Side-chain choices in a minibinder for a Forsythieae disease resistance protein

The starting design is a helical minibinder of 91 residues that rests mainly its third and fourth helices against a disease resistance protein from Forsythieae, possibly a single domain of it. All structures and effects on binding here are computed, not measured.

Target: MSDIYDCGKMKMLLPWSLVQNLLNLQKMDVSNCHEMEEIIGDDGRDPTANSSDNVTLPKSKVLSLKNLSKLKSICKGTMICDSIVSISLLKCTVLKKFPLHLDGQPSAPRFLKDIKIGREEKQWWKSLEWDHPNTHNVLQPLLRLYW

Starting design: GDEEAVEKLRRYLVERFGLTEEEAREIINRYFSTPEARRIMRISFKALLDFLDGKLFKKEGDVRHMYAQLFEDLLETLVEKLRAELRRRRR

Co-folded model of the target and the binder:
Amino acid sequence: MSDIYDCGKMKMLLPWSLVQNLLNLQKMDVSNCHEMEEIIGDDGRDPTANSSDNVTLPKSKVLSLKNLSKLKSICKGTMICDSIVSISLLKCTVLKKFPLHLDGQPSAPRFLKDIKIGREEKQWWKSLEWDHPNTHNVLQPLLRLYW
Amino acid sequence: GDEEAVEKLRRYLVERFGLTEEEAREIINRYFSTPEARRIMRISFKALLDFLDGKLFKKEGDVRHMYAQLFEDLLETLVEKLRAELRRRRR
Repeated sequence: MSDIYDCGKMKMLLPWSLVQNLLNLQKMDVSNCHEMEEIIGDDGRDPTANSSDNVTLPKSKVLSLKNLSKLKSICKGTMICDSIVSISLLKCTVLKKFPLHLDGQPSAPRFLKDIKIGREEKQWWKSLEWDHPNTHNVLQPLLRLYW
Repeated sequence: GDEEAVEKLRRYLVERFGLTEEEAREIINRYFSTPEARRIMRISFKALLDFLDGKLFKKEGDVRHMYAQLFEDLLETLVEKLRAELRRRRR
């Protein structure tokens, strides 16, 4: 019955070719997709690798990624989420880069209230790569731990 | 498989959004032609239909609710883009 919905076989959540049309997406809440390697992946149609790689999700308020043991990438470029309120990352420790961009701002996204990670994942958080050298310092005060 | 899902989507576009048959085919050909786009289309449209039939239970982290909402919003956006483009061509 639910073979079509079995996210355990999915390697990508959203194809790049469709992502710029998701202007009203408010929440990205994904759990237990154990084969997922990318959130926004290359589907072979019009990857503009050299130009603006930005992914803009203007109305997205929640990004929650949990138990994605093979997740290597959220997107290839940067992710612009001016409305983001909450980010939760639990058991996604293969992820090496968090692509949130502070485009033109020296501070955290305006509405971002917290970033939640697992209690055992502080070392992983410290090892994440950022687009700007200042991004980690800007986001650190918002860090909260799952209990 | 694919052709049944494409036929259902074509009909949905015509009935839900008032598109002509040609306009519905244009959206499908333009936006859902790659294998991954077709796969996401099948999954997301199934989720949308299940949601509309009252068969989709809310569950935290379940991508089906996200896909159902995402797909309706996506279709609205694609239809608006097509209609705006067609208005421009008639000028």

The binder's helix 4 lays Met66, Tyr67, Leu70 and Leu74 across a hydrophobic patch including target Leu13, Leu14, Leu22 and Met28, then meets the polar target Asn21. Helix 3 touches target Tyr5, Pro15 and Asp43. Each design is made from the running best and compared with it.

Q: What happens on changing valine 63 to isoleucine and leucine 78 to methionine, both in helix 4?

A: Predicted affinity rises, and both replacements enter the running best. Position 63 still touches target Cys7 and Cys33, and position 78 target Asn21, while binder Thr77 gains a hydrogen bond to that asparagine's backbone. The helix may sit better, but neither replacement can be credited alone.

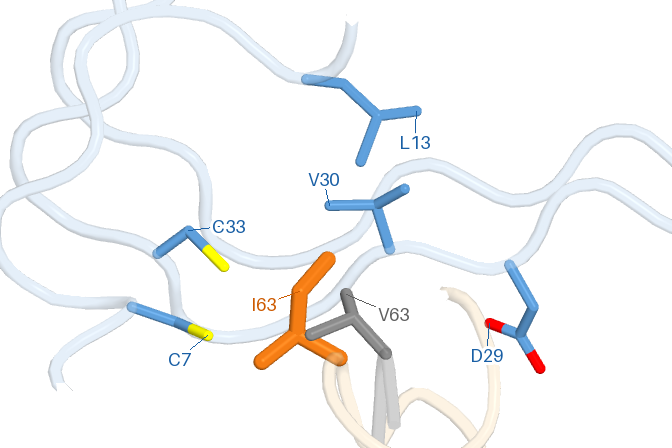
Valine 63 (gray) to isoleucine (orange), with target residues including Cys7, Val30 and Cys33 in blue. Here and below, any dashes link polar atoms that lie close in one sampled model; the text follows the consensus of the predictions, so the two can differ.

Q: What about glutamate 60 to leucine, in a loop, with methionine 66 to glutamine in helix 4?

A: Predicted affinity falls sharply. Leu60 gives up a salt bridge to target Lys66. Binder Met66 lies against target Leu25, Met28 and Asp29, whereas glutamine only grazes the strand. A polar amide probably suits this patch poorly, though either replacement could be responsible.

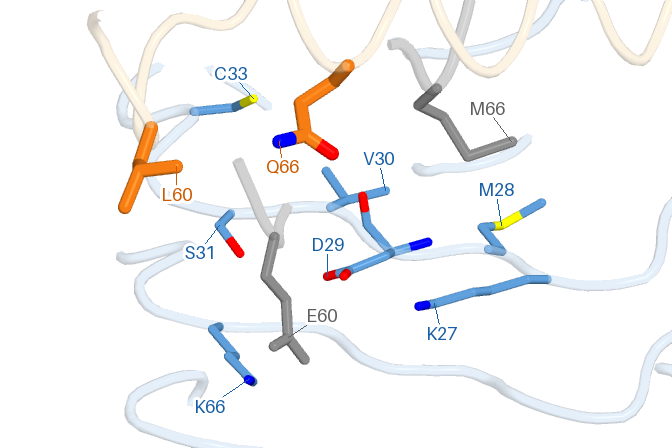
Methionine 66 to glutamine and glutamate 60 to leucine, near target Met28, Asp29 and Lys66.

Q: How does glutamate 36 to methionine, in helix 3, fare?

A: It is predicted to improve binding and is carried forward. Glutamate touches only target Asp43, while methionine also reaches Met12 and Pro15. The added nonpolar contact may help, as may removing a negative charge beside an aspartate.

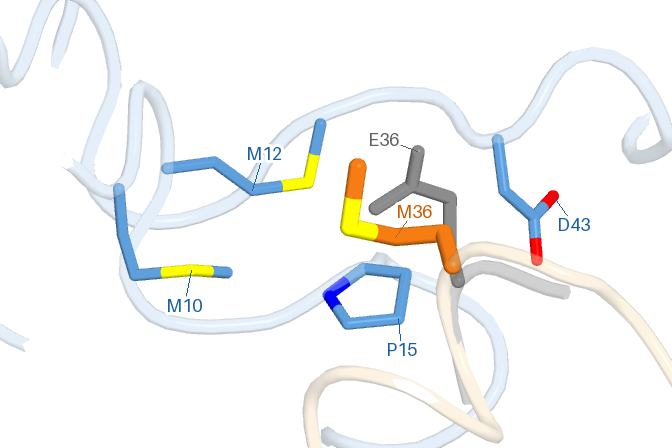
Glutamate 36 to methionine, with target Met12, Pro15 and Asp43.

Q: What follows from isoleucine 43 to valine in helix 3 and lysine 81 to histidine in helix 4?

A: The design is predicted to bind more weakly. The smaller valine loses most of isoleucine's contact with target Cys7 and Met10, and histidine lacks lysine's hydrogen bonds to target Gln20 and Asn21. Either side chain may be too short.

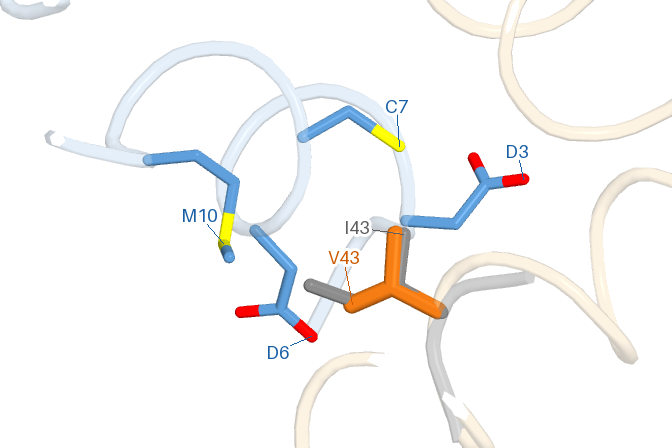
Isoleucine 43 to valine, with target Cys7 and Met10.

Q: And isoleucine 40 to phenylalanine in helix 3, with aspartate 73 to serine in helix 4?

A: Predicted affinity rises, making this the running best. The ring trades target Met10 for Leu13 and Leu14 while keeping Pro15 and Leu18. Where aspartate touches target Asn24, serine hydrogen-bonds to the backbone of Leu25. Both fuller hydrophobic coverage and the new bond may contribute.

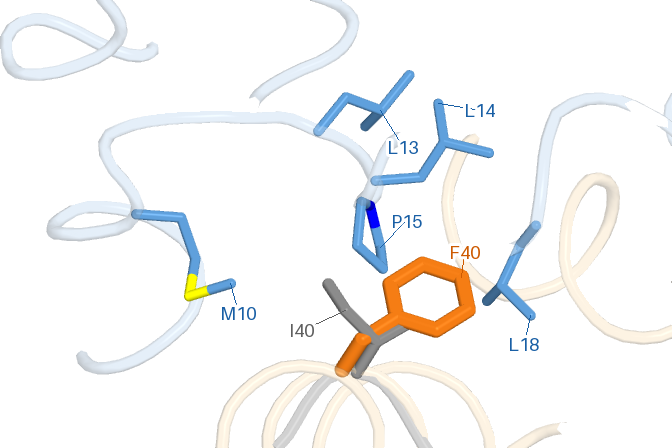
Isoleucine 40 to phenylalanine, with target Leu13, Leu14, Pro15 and Leu18.

Q: What does glutamine 69 to isoleucine do in helix 4?

A: Predicted affinity is about the same, so glutamine stays. It rests against target Leu25, which isoleucine merely brushes, suggesting that this contact matters little.

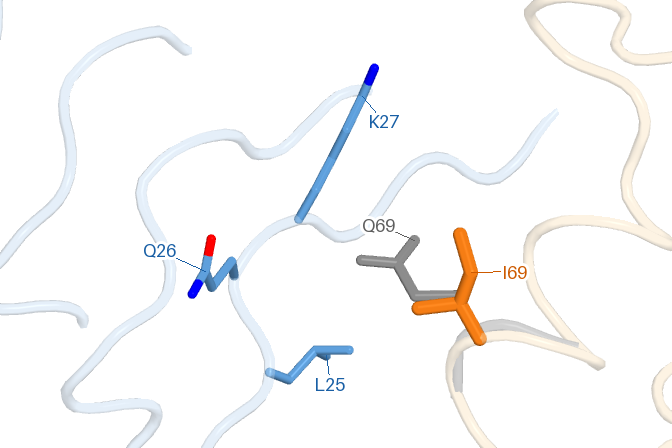
Glutamine 69 to isoleucine, near target Leu25.

Q: What if we change methionine 36 to glutamate in helix 3 and glutamate 80 to glutamine in helix 4?

A: Predicted binding hardly moves, and neither is kept. Position 36 loses target Met12, while glutamine preserves the hydrogen bond to target Asn24. Methionine's earlier advantage may depend on its surroundings, or Gln80 may offset its loss.

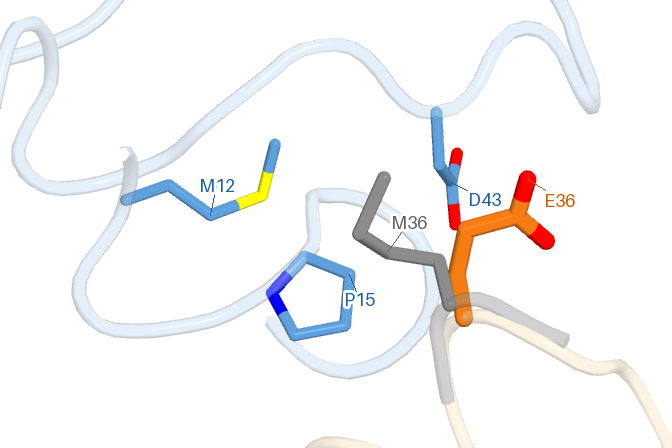
Methionine 36 to glutamate, with target Met12 and Asp43.

Q: How about tyrosine 31 to tryptophan in helix 2, with alanine 37 to threonine in helix 3?

A: The pair is predicted to impair binding severely. The binder shifts, and tyrosine's contacts with target Leu18 and Asn21 vanish, as does alanine's light touch on Pro15. Neither new residue holds a contact. Added bulk at either site might cause the displacement.

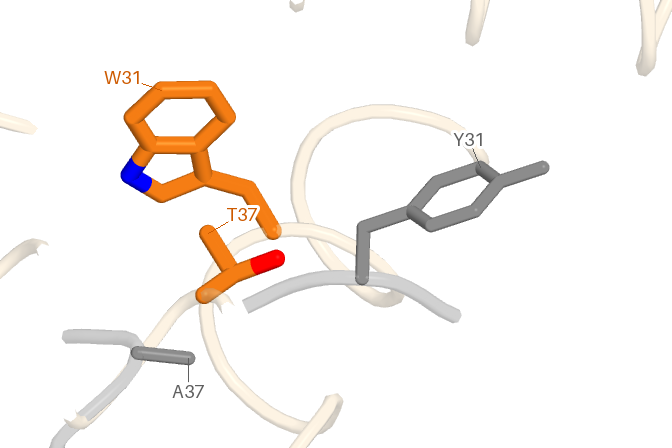
Tyrosine 31 to tryptophan and alanine 37 to threonine, with the old binder overlaid on the new pose.

Q: What comes of leucine 74 to glutamate in helix 4?

A: Predicted affinity falls. Leucine nestles against target Leu18, Asn21 and Leu22; glutamate gains a hydrogen bond to Asn21 but loses Leu22. That bond probably cannot repay the cost of placing a charge among leucines.

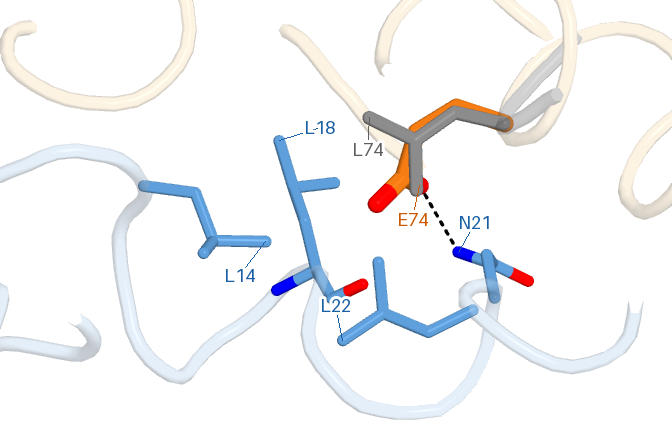
Leucine 74 to glutamate, with target Leu18, Asn21 and Leu22.

Q: How does methionine 66 to isoleucine, in the same helix, turn out?

A: This design is predicted to bind more weakly. Methionine spans target Leu13, Leu25, Met28 and Asp29, but the branched isoleucine reaches only Val30. Taken with the glutamine design, this suggests that the site needs both reach and nonpolar character.

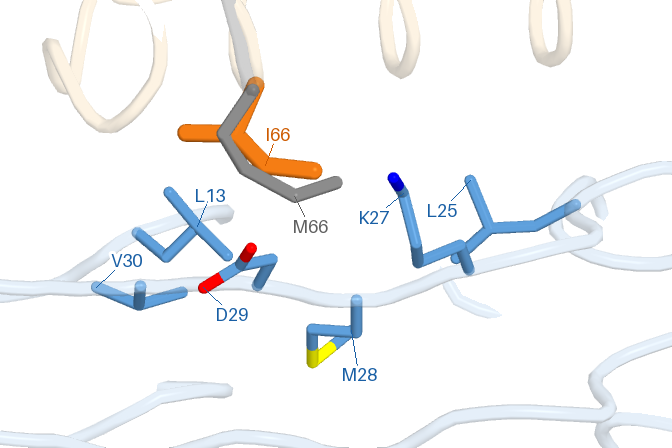
Methionine 66 to isoleucine, with target Leu13, Leu25, Met28 and Val30.

Q: What happens with tyrosine 31 to tryptophan in helix 2 and glutamate 60 to proline in the loop?

A: Predicted affinity holds level, and the running best stands. Tryptophan keeps tyrosine's contacts with target Leu18 and Asn21. Glu60 has no stable partner by now, and proline only skims target Asp29. Since tryptophan can fit, the earlier fall may reflect Thr37 or that particular pairing.

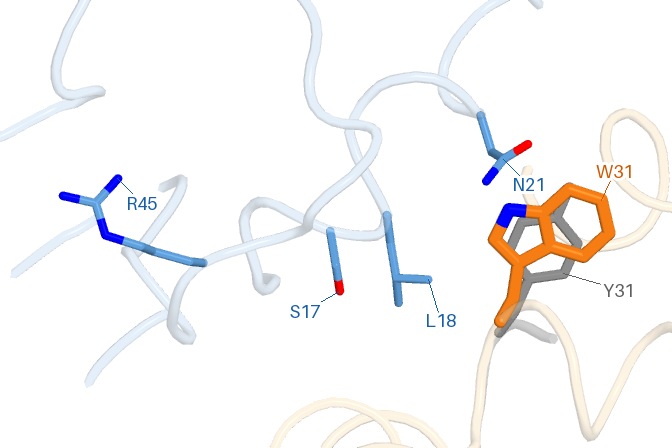
Tyrosine 31 to tryptophan, with target Leu18 and Asn21.

Q: What about isoleucine 63 to arginine and threonine 77 to glutamine, both in helix 4?

A: Predicted affinity falls steeply. Arginine keeps target Cys33 and adds Cys7, Gly8 and a bond to the Asn32 backbone, but loses Val30. Glutamine loses target Leu23 and threonine's bond to the Asn21 backbone. A bulky charge in a largely nonpolar site, the lost bond, or both could explain it.

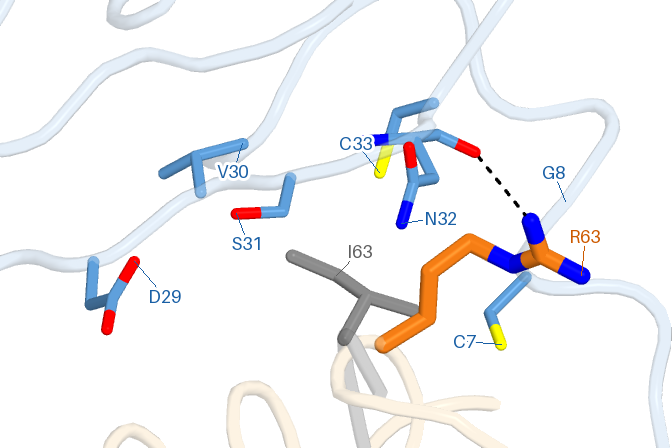
Isoleucine 63 to arginine, with target Cys7, Val30, Asn32 and Cys33.

Q: And isoleucine 43 to leucine in helix 3, with tyrosine 67 to histidine in helix 4?

A: No clear change in binding is predicted, and neither is adopted. Position 43 moves from target Asp6 and Met10 to Tyr5. Histidine exchanges packing against target Cys7 and Leu13 for Tyr5 and Met10, with hydrogen bonds to Tyr5 and the Leu13 backbone. Gains and losses may cancel.

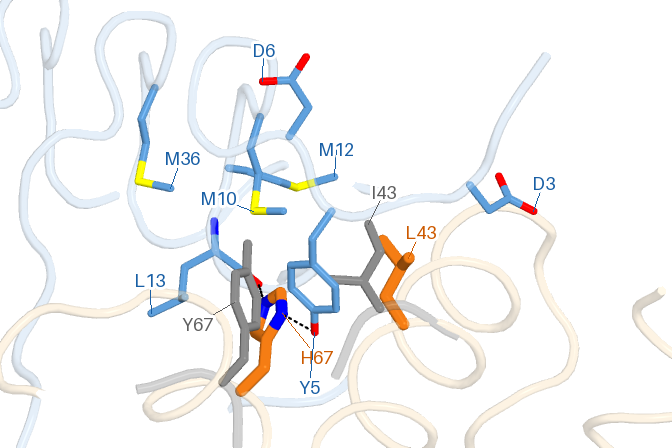
Tyrosine 67 to histidine and isoleucine 43 to leucine, with target Tyr5, Met10 and Leu13.

Q: What does glycine 61 to arginine do in the loop?

A: Predicted affinity is essentially unchanged, and glycine remains. The backbone hydrogen bond to target Asn32 disappears, and arginine approaches the similarly charged target Lys66. Perhaps solvent exposure softens both effects.

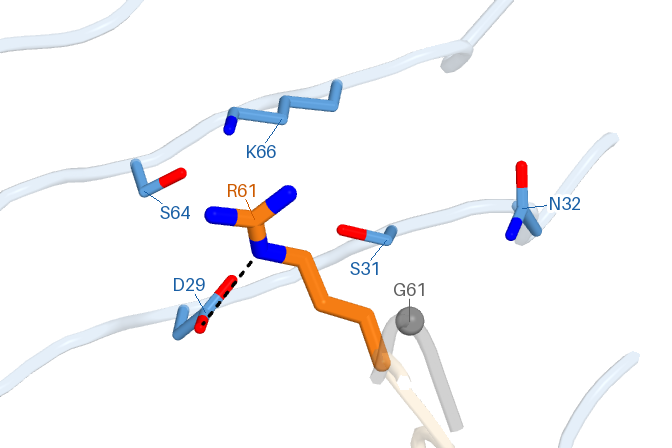
Glycine 61 to arginine, with target Asn32 and Lys66.

Q: How do glutamine 69 to aspartate and glutamate 76 to aspartate, in helix 4, fare?

A: They leave predicted binding much as it is and are set aside. Position 69 loosens its contact with target Leu25, and position 76 scarcely reaches target Asn24 either way. Both appear peripheral.

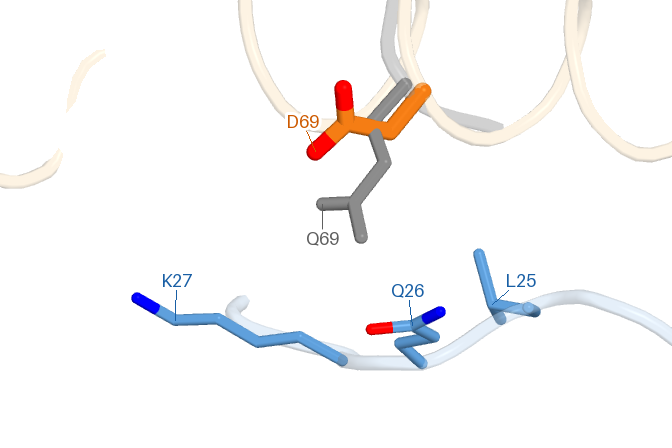
Glutamine 69 to aspartate, near target Leu25.

Q: What if the replacement is glutamate 76 to lysine, in that same helix?

A: Predicted affinity stays about level, so glutamate is retained. Lysine makes fuller contact with target Asn24, but this neutral partner seems indifferent to the reversed charge.

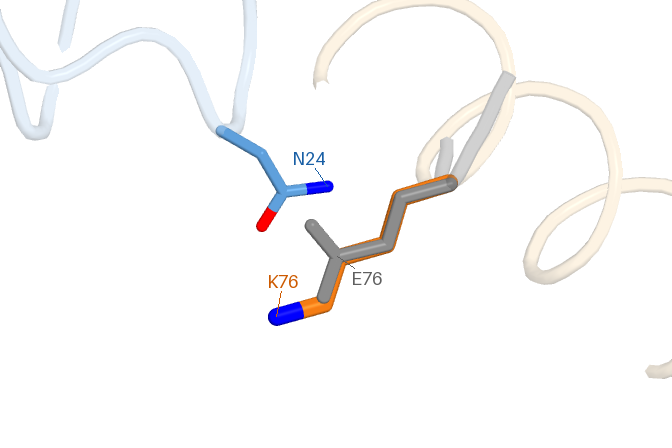
Glutamate 76 to lysine, beside target Asn24.

Q: What follows from arginine 30 to tryptophan in helix 2 and lysine 81 to asparagine in helix 4?

A: Together they are predicted to impair binding. Position 30 has no lasting target contact in either form, while asparagine loses lysine's hydrogen bonds to target Gln20 and Asn21. This echoes the His81 design, although neither isolates position 81, and here binder Tyr31 and Phe32 also lose target Leu18.

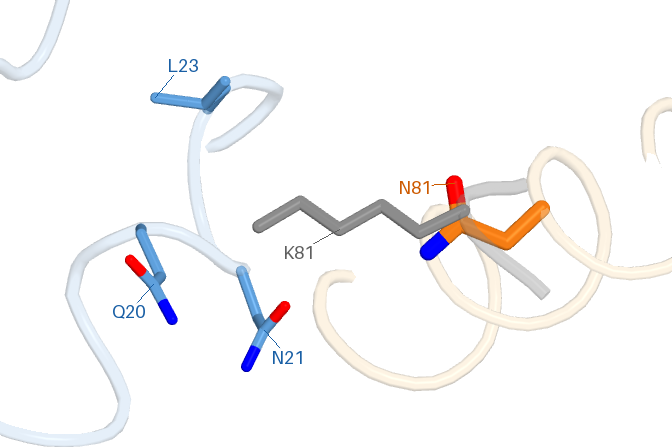
Lysine 81 to asparagine, with target Gln20, Asn21 and Leu23.

The overall best design carries valine 63 to isoleucine, leucine 78 to methionine, glutamate 36 to methionine, isoleucine 40 to phenylalanine and aspartate 73 to serine. It is predicted to bind far more tightly than the start, with a confidently modelled interface.

Final design: GDEEAVEKLRRYLVERFGLTEEEAREIINRYFSTPMARRFMRISFKALLDFLDGKLFKKEGDIRHMYAQLFESLLETMVEKLRAELRRRRR

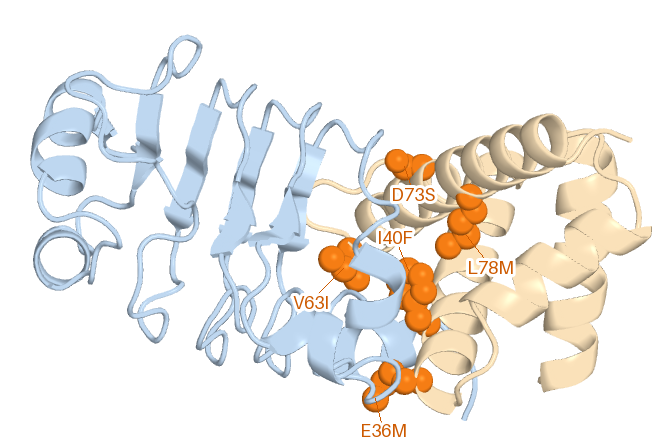
The final complex, with the target pale blue, the binder pale orange and side chains that differ from the start as orange spheres.

The predictions favor a binder that covers target Leu13, Leu14, Leu18, Leu22, Leu25 and Met28 with nonpolar side chains. The clearest evidence supports a long, flexible methionine at binder position 66 and a hydrophobic residue such as leucine at 74. Binder Phe40, Ile63, Ser73 and Met78 belong to favorable pairs, and Met36 helps in at least one setting. Along the target loop from Gln20 to Leu25, the predictions favor side chains able to hydrogen-bond to the backbone, as binder Ser73, Thr77 and Lys81 do, though none is tested alone.

They argue against a shorter, branched residue at binder position 66 or a negative charge at 74 and, less certainly, against glutamine at 66 or 77, arginine at 63, threonine at 37, or shorter side chains at 43 and 81. Positions 61, 69 and 76 tolerate the replacements tried, with no predicted gain.